Scientist: The target is heme-binding protein 2, and the starting design is a helical minibinder.

Target sequence: MLKTVQQALFSTGLQMPKFIPVETQAEDYEVRNYDATKWASTSVSEMDFDSALNKGFMRLFNYIQGNNDKKMKVEMTAPVTCLVQAGEGPFCKSSFTISFYVPEEHQCDPPKPTEADVFIEDRKDMTVFVRTFGGFANAEKYKEELMKLSTSLTRDGQQFEDKMYYTAGYDSPFKIINRRNEVWLIKKH

Starting binder: NKLEKLYYLIFYFYYLFYGNVSKMTDEEKKETSEAAEKIADLLEKGKEDEAIEVLEELIERFKKRQ

What is the site like?

Colleague: It is largely hydrophobic. The binder's first helix lies along the target's N-terminal helix and the helix carrying Phe57 and Phe61, while its second reaches target loops at Phe136 and Phe174. All structures and effects here are computed, not measured. Each mutant is compared with the template, the best design so far.

Scientist: Are Glu4→Lys, Gly19→Gln and Lys29→Tyr together harmful or helpful?

Colleague: Harmful, the prediction says. Lys4 still meets target Met1 and Gln19 only grazes the target. Tyr29 keeps the lysine's contact with target Phe136 but loses Ile176, and binder Tyr18 leaves target Leu53. Thinner packing may be the cost.

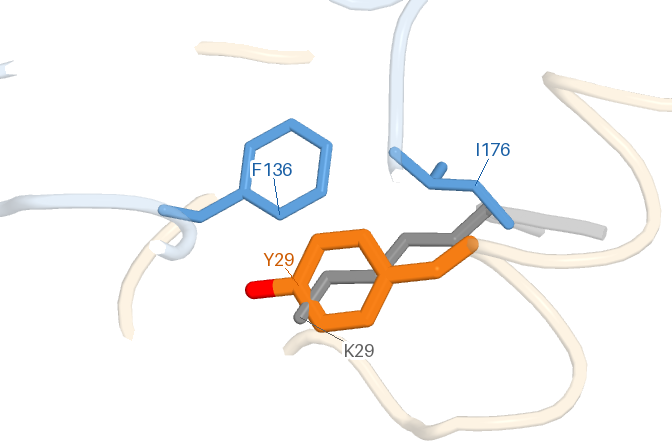
Lys29→Tyr beside target Phe136 and Ile176, with the old side chain gray, the new one orange and target residues blue. These views use one predicted model apiece and draw its polar contacts as dashes; some don't hold up in repeat predictions, and the text doesn't count them.

Scientist: Is it true that Val21→Gln with Ala36→Gly would leave binding unaffected?

Colleague: No, predicted binding rises greatly, and this becomes the template. Val21 rested on target Phe136 and Pro173, whereas Gln21 lies loosely near Asp50 and Asn138, polar neighbours that suit an amide. Gly36 only skims target Phe10 and Phe174, where alanine packed. Binder Tyr8 gains target Phe61, so the helices may settle differently, but neither swap can be credited alone.

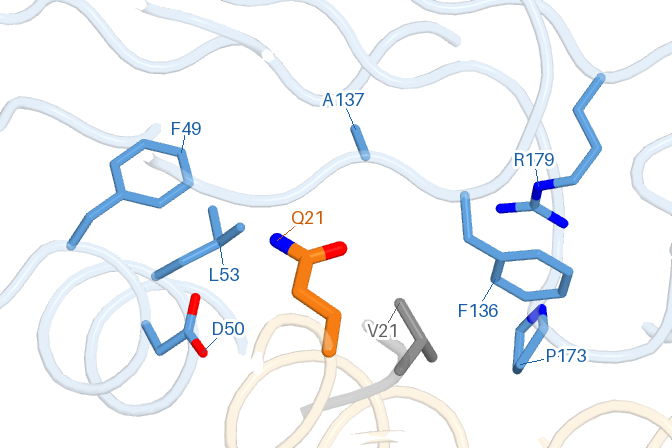
Val21→Gln among target Asp50, Leu53, Phe136 and Pro173.

Scientist: Give me a call on Tyr14→Glu with Tyr15→Gly: keep, cut, or indifferent?

Colleague: Keep; modelled binding improves, so both enter the template. Glu14 retains target Phe57 and Pro173 but gives up tyrosine's hydrogen bond to the Ala8 backbone. Gly15 gives up packing on target Asn54 and Met58. Binder Tyr12 now reaches Met58, and binder Gln21 and Ser22 hydrogen-bond to target Asp50. Shedding two rings may let the helix seat better.

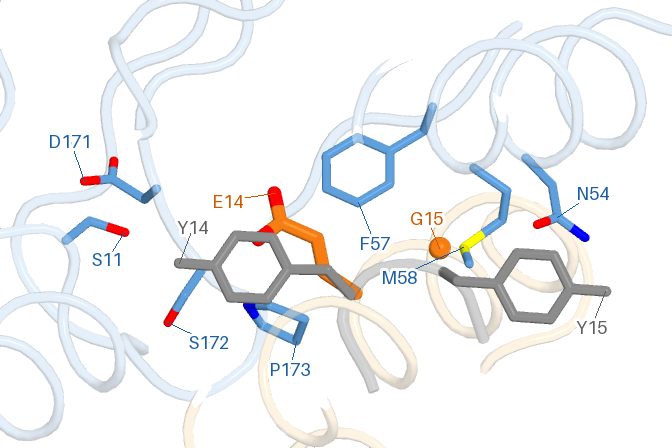
Tyr14→Glu and Tyr15→Gly facing target Asn54, Phe57, Met58 and Pro173.

Scientist: What's the binding outcome of Lys29→His, Leu43→Ala and Leu55→Met?

Colleague: No meaningful shift is predicted, so the template stays. His29 and Met55 take over their predecessors' contacts with target Phe136 and Phe174. Ala43 is too short to do more than brush target Leu2, suggesting that leucine's contact there is dispensable.

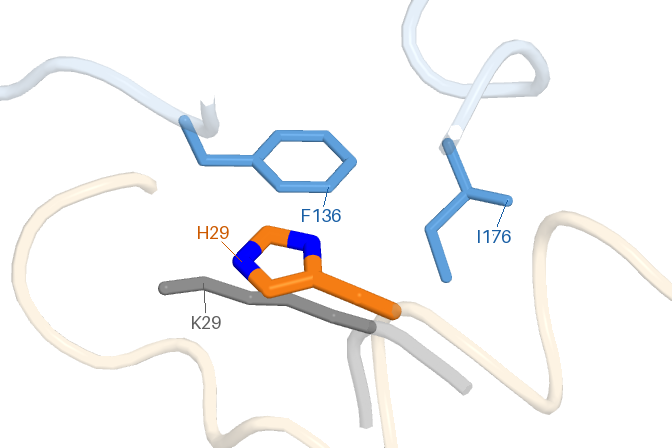
Lys29→His near target Phe136 and Ile176.

Scientist: If we make Tyr18→Lys and Ser22→Pro, do we lose affinity?

Colleague: Yes, predicted affinity falls sharply. Lys18 still lies against target Leu53 and Phe57, but brings a charge where a ring covered hydrophobic surface. Proline has neither serine's hydroxyl nor a backbone NH, and position 22 loses its hydrogen bonds to target Asp50. Either change could hurt.

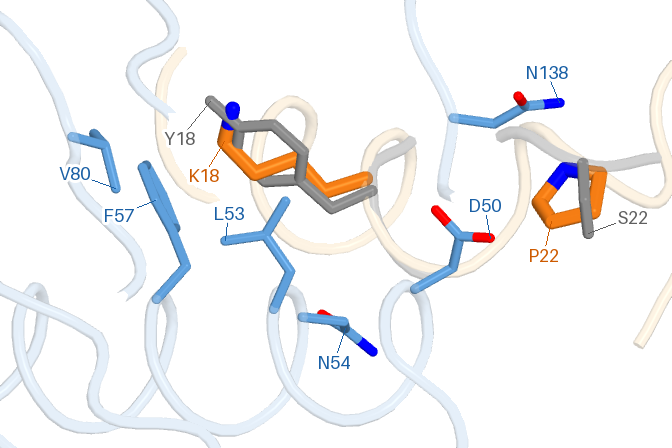
Tyr18→Lys and Ser22→Pro by target Asp50, Leu53 and Phe57.

Scientist: Would Gly15→Tyr with Leu16→Phe be harmful or helpful?

Colleague: Very harmful, apparently, in the model. Tyr15 packs on target Asn54, Phe57 and Met58, which glycine only skimmed, while Phe16 stays as marginal as leucine. Binder Gln21 and Ser22 each lose a hydrogen bond to target Asp50, so the added bulk may displace that end of the helix.

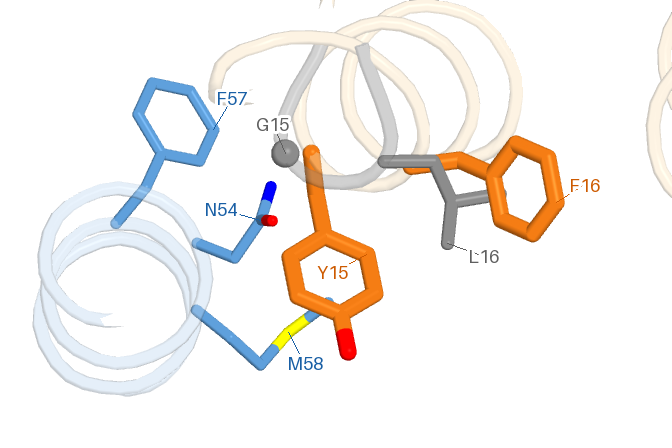
Gly15→Tyr and Leu16→Phe opposite target Asn54, Phe57 and Met58.

Scientist: Is it true that Gln21→Glu, Thr32→Val and Ala40→Gln would leave binding as it is?

Colleague: No, computed binding drops steeply. Glu21 abandons target Asp50 for Phe136 and the Ala137 backbone, plausibly because two carboxylates repel. Val32 keeps threonine's contacts with target Pro173 and Phe174, and Gln40 adds target Gln6 to Phe10. I suspect position 21, though it isn't isolated.

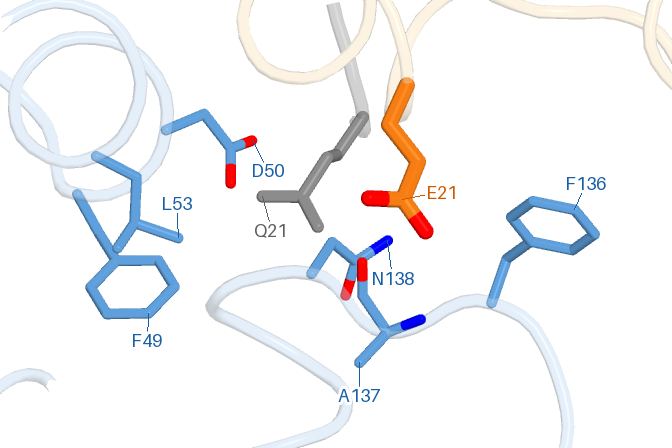
Gln21→Glu near target Asp50, Phe136, Ala137 and Asn138.

Scientist: Keep, cut, or indifferent on Gly15→Tyr with Leu55→Tyr?

Colleague: Cut; predicted binding is far worse. The model cannot place this binder reliably, so there are no new contacts to read. Gly15 sat by target Phe57 and Met58, and Leu55 on target Phe174. Both mutants restoring Tyr15 fare badly, hinting that this template has little room there.

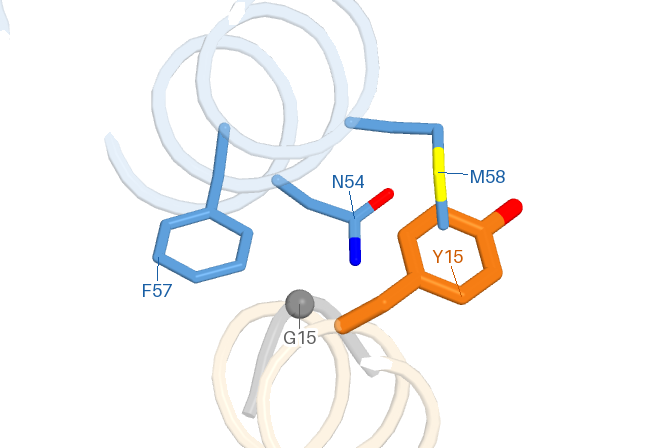
Gly15→Tyr, with target Asn54, Phe57 and Met58.

Scientist: What happens to binding with Tyr8→Phe, Glu14→Trp and Gln21→Val?

Colleague: No real change is expected, and none is carried forward. Phe8 holds target Phe61 without the hydroxyl. Trp14 adds target Asp171 and Ser172 to glutamate's contacts, while Val21 trades the Asp50 hydrogen bonds for packing on target Phe136 and Ala137. Gains and losses may cancel, but Gln21 is evidently replaceable in this combination.

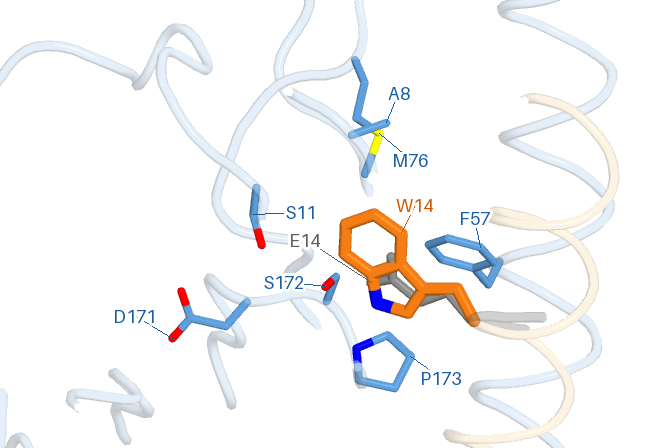
Glu14→Trp among target Phe57, Asp171, Ser172 and Pro173.

Scientist: Do we lose affinity with Glu14→Arg, Gln21→Trp and Ser22→Ile?

Colleague: Yes, modelled affinity falls a long way. Arg14 keeps target Phe57 and Pro173 and gains a hydrogen bond to target Ser11. However, Trp21 makes only glancing contact, and Ile22 sets a hydrocarbon against target Asp50. Both positions lose their hydrogen bonds to that aspartate, which probably matters.

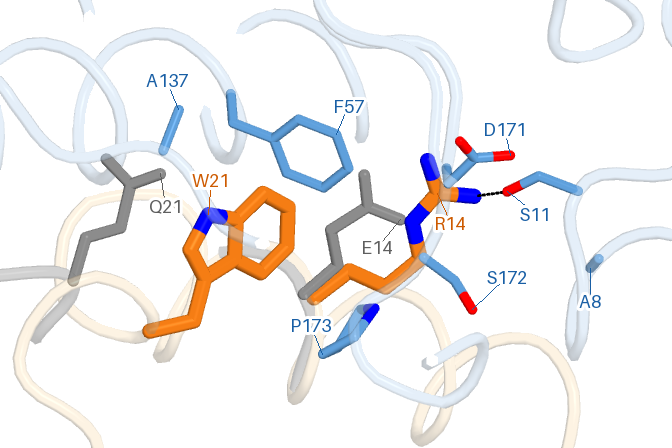
Glu14→Arg and Gln21→Trp, with target Ser11, Phe57, Ala137 and Pro173.

Scientist: Is Ile10→Lys with Leu16→Arg harmful or helpful?

Colleague: Severely harmful, by the prediction, and no trustworthy bound arrangement emerges. Ile10 nestled against target Ala8 and Leu9, whereas Leu16 hardly reached the target. Burying a lysine's charge in that hydrophobic spot is the likelier problem, though that is inference.

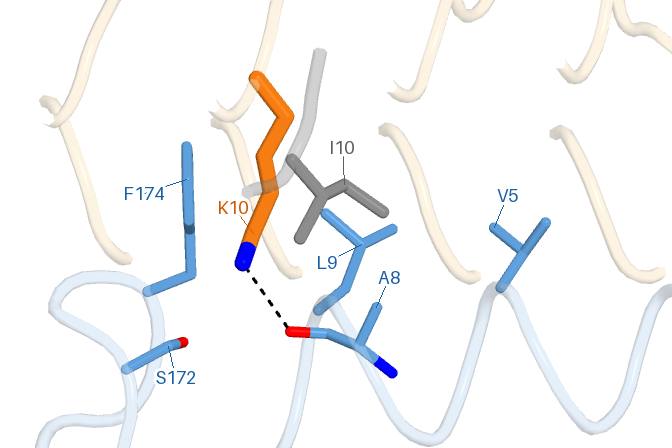
Ile10→Lys by target Val5, Ala8 and Leu9.

Scientist: Would Tyr12→Arg, Glu14→Asp and Leu16→Pro leave binding unaffected?

Colleague: No, expected binding drops heavily. Arg12 loosens tyrosine's hold on target Met58, while Asp14 keeps Phe57 and Pro173. Pro16 remains peripheral, but proline within a helix breaks its backbone hydrogen bonding. Distortion could explain why binder Tyr18 loses target Leu53 and binder Gln21 loses a bond to Asp50.

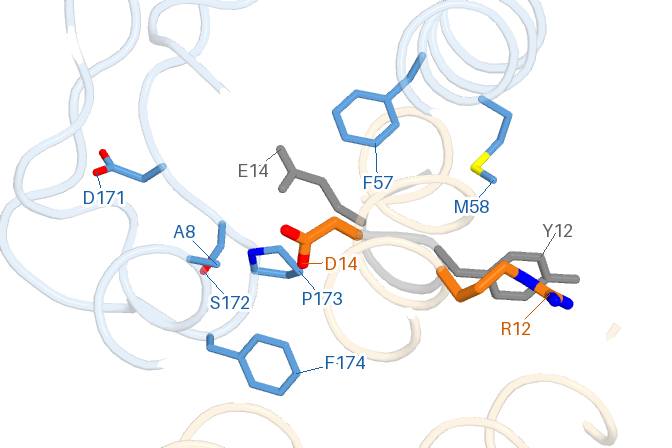
Glu14→Asp and Tyr12→Arg near target Phe57, Met58 and Pro173.

Scientist: Your call on Glu14→Trp with Ser33→Leu: keep, cut, or indifferent?

Colleague: Indifferent; computed binding is flat, and the template stands. Trp14 again reaches target Asp171 and Ser172, and Leu33 adds target Phe136 and Phe174 to serine's Ile176. Binder Tyr12 and Leu55 lose their contacts, perhaps offsetting that. Position 14 seems not to require a negative charge.

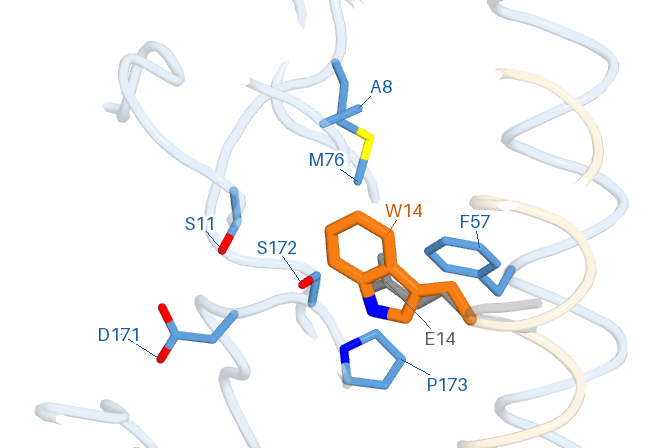
Glu14→Trp beside target Phe57, Asp171, Ser172 and Pro173.

Scientist: What's the binding outcome of Phe13→Tyr, Phe17→Ala and Lys29→His?

Colleague: A predicted improvement, making this the template. Tyr13 keeps its ring on target Pro173 and Phe174. Ala17 retains Pro173 but releases target Phe136, which His29 touches as lysine did. His29 appeared earlier in a neutral mutant, so the other swaps may matter more, perhaps by easing crowding. The contacts don't settle it.

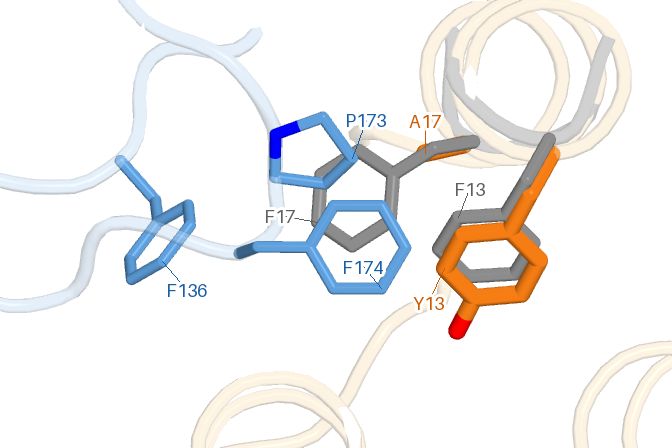
Phe13→Tyr and Phe17→Ala against target Phe136, Pro173 and Phe174.

Scientist: If we make Gln21→Lys and Leu43→Asn, does affinity suffer?

Colleague: Yes, predicted affinity plunges. Lys21 leaves target Asp50 and bonds to the Asp171 backbone, bringing its charge close to the similarly positive target Arg179. Asn43 shifts from target Leu2 to Val5, and binder Leu3 loses its grip on the target's N-terminus. Both ends of the interface are disturbed.

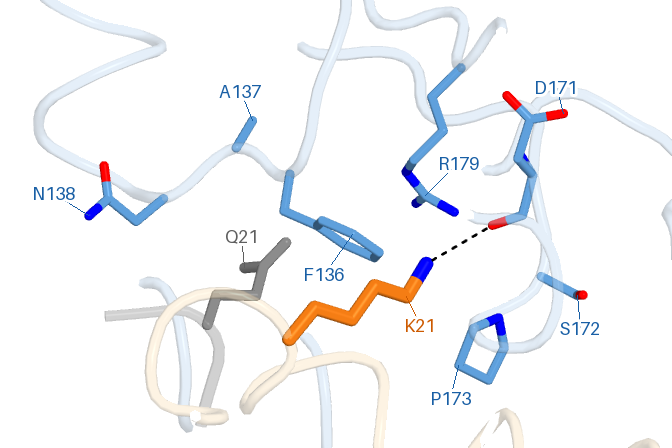
Gln21→Lys near target Phe136, Asp171, Pro173 and Arg179.

Scientist: Are Tyr18→Pro and His29→Ile harmful or helpful?

Colleague: Strongly harmful, according to the model. Ile29 still meets target Phe136, but Pro18 forfeits tyrosine's packing on target Leu53 and Phe57 and may bend the helix. Neighbouring binder Ala17 and Gln21 lose contacts too, which points toward the proline.

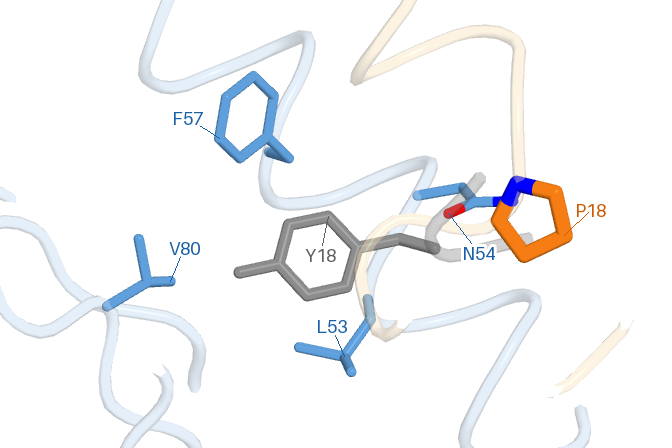
Tyr18→Pro facing target Leu53, Asn54 and Phe57.

Scientist: Is it true that Thr32→His, Gly36→Arg and Ala40→Val would make no difference to binding?

Colleague: No, modelled binding drops substantially. His32 and Arg36 add hydrogen bonds to the target backbone at Pro173 and Phe174, and Val40 keeps alanine's contact with target Phe10. Yet binder Phe11 loses target Phe57, and binder Tyr7 loses Val5 and Gln65. Larger side chains on the second helix may lever the first out of position.

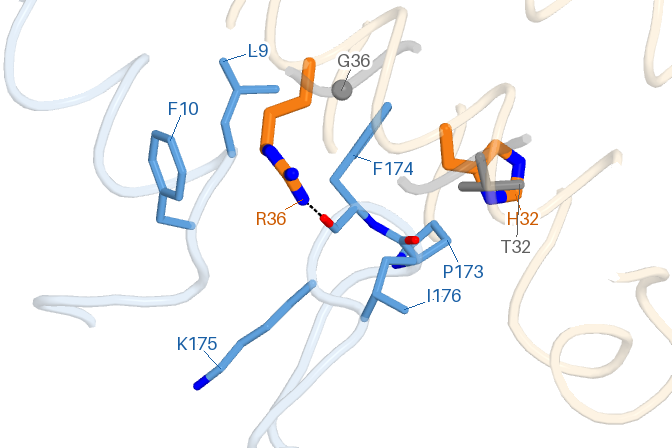
Gly36→Arg and Thr32→His by target Phe10, Pro173 and Phe174.

Scientist: Which design is best overall?

Colleague: The template carrying Phe13→Tyr, Tyr14→Glu, Tyr15→Gly, Phe17→Ala, Val21→Gln, Lys29→His and Ala36→Gly. It is predicted to bind far better than the start, with a confidently modelled interface.

Final binder: NKLEKLYYLIFYYEGLAYGNQSKMTDEEHKETSEAGEKIADLLEKGKEDEAIEVLEELIERFKKRQ

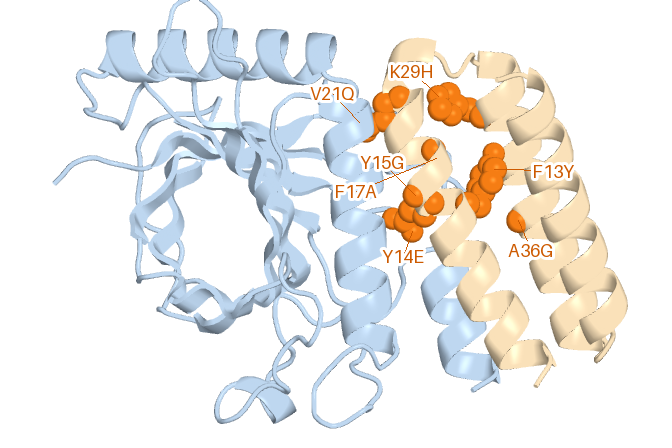
The final complex, with the target pale blue, the binder pale orange and side chains that differ from the start as orange spheres.

Scientist: So what does this target want from a binder?

Colleague: The predictions favor a hydrophobic face on the first helix. Binder Leu3, Tyr7 and Ile10 cover the target's N-terminal helix, and aromatic rings at 8, 11 and 18 cover target Phe61, Phe57 and Leu53. Binder Tyr13, Thr32 and Leu55 meet target Phe174. Neutral hydrogen-bonding side chains, Gln21 and Ser22, suit target Asp50.

They also favor small residues at binder positions 15, 17 and 36, while 14 accommodates glutamate or tryptophan. Since the swaps come in groups, these preferences are inferences. On the same evidence, avoid charges at 10, 18 and 21, prolines along the first helix, and bulk at 15 or 36, even when it adds contacts.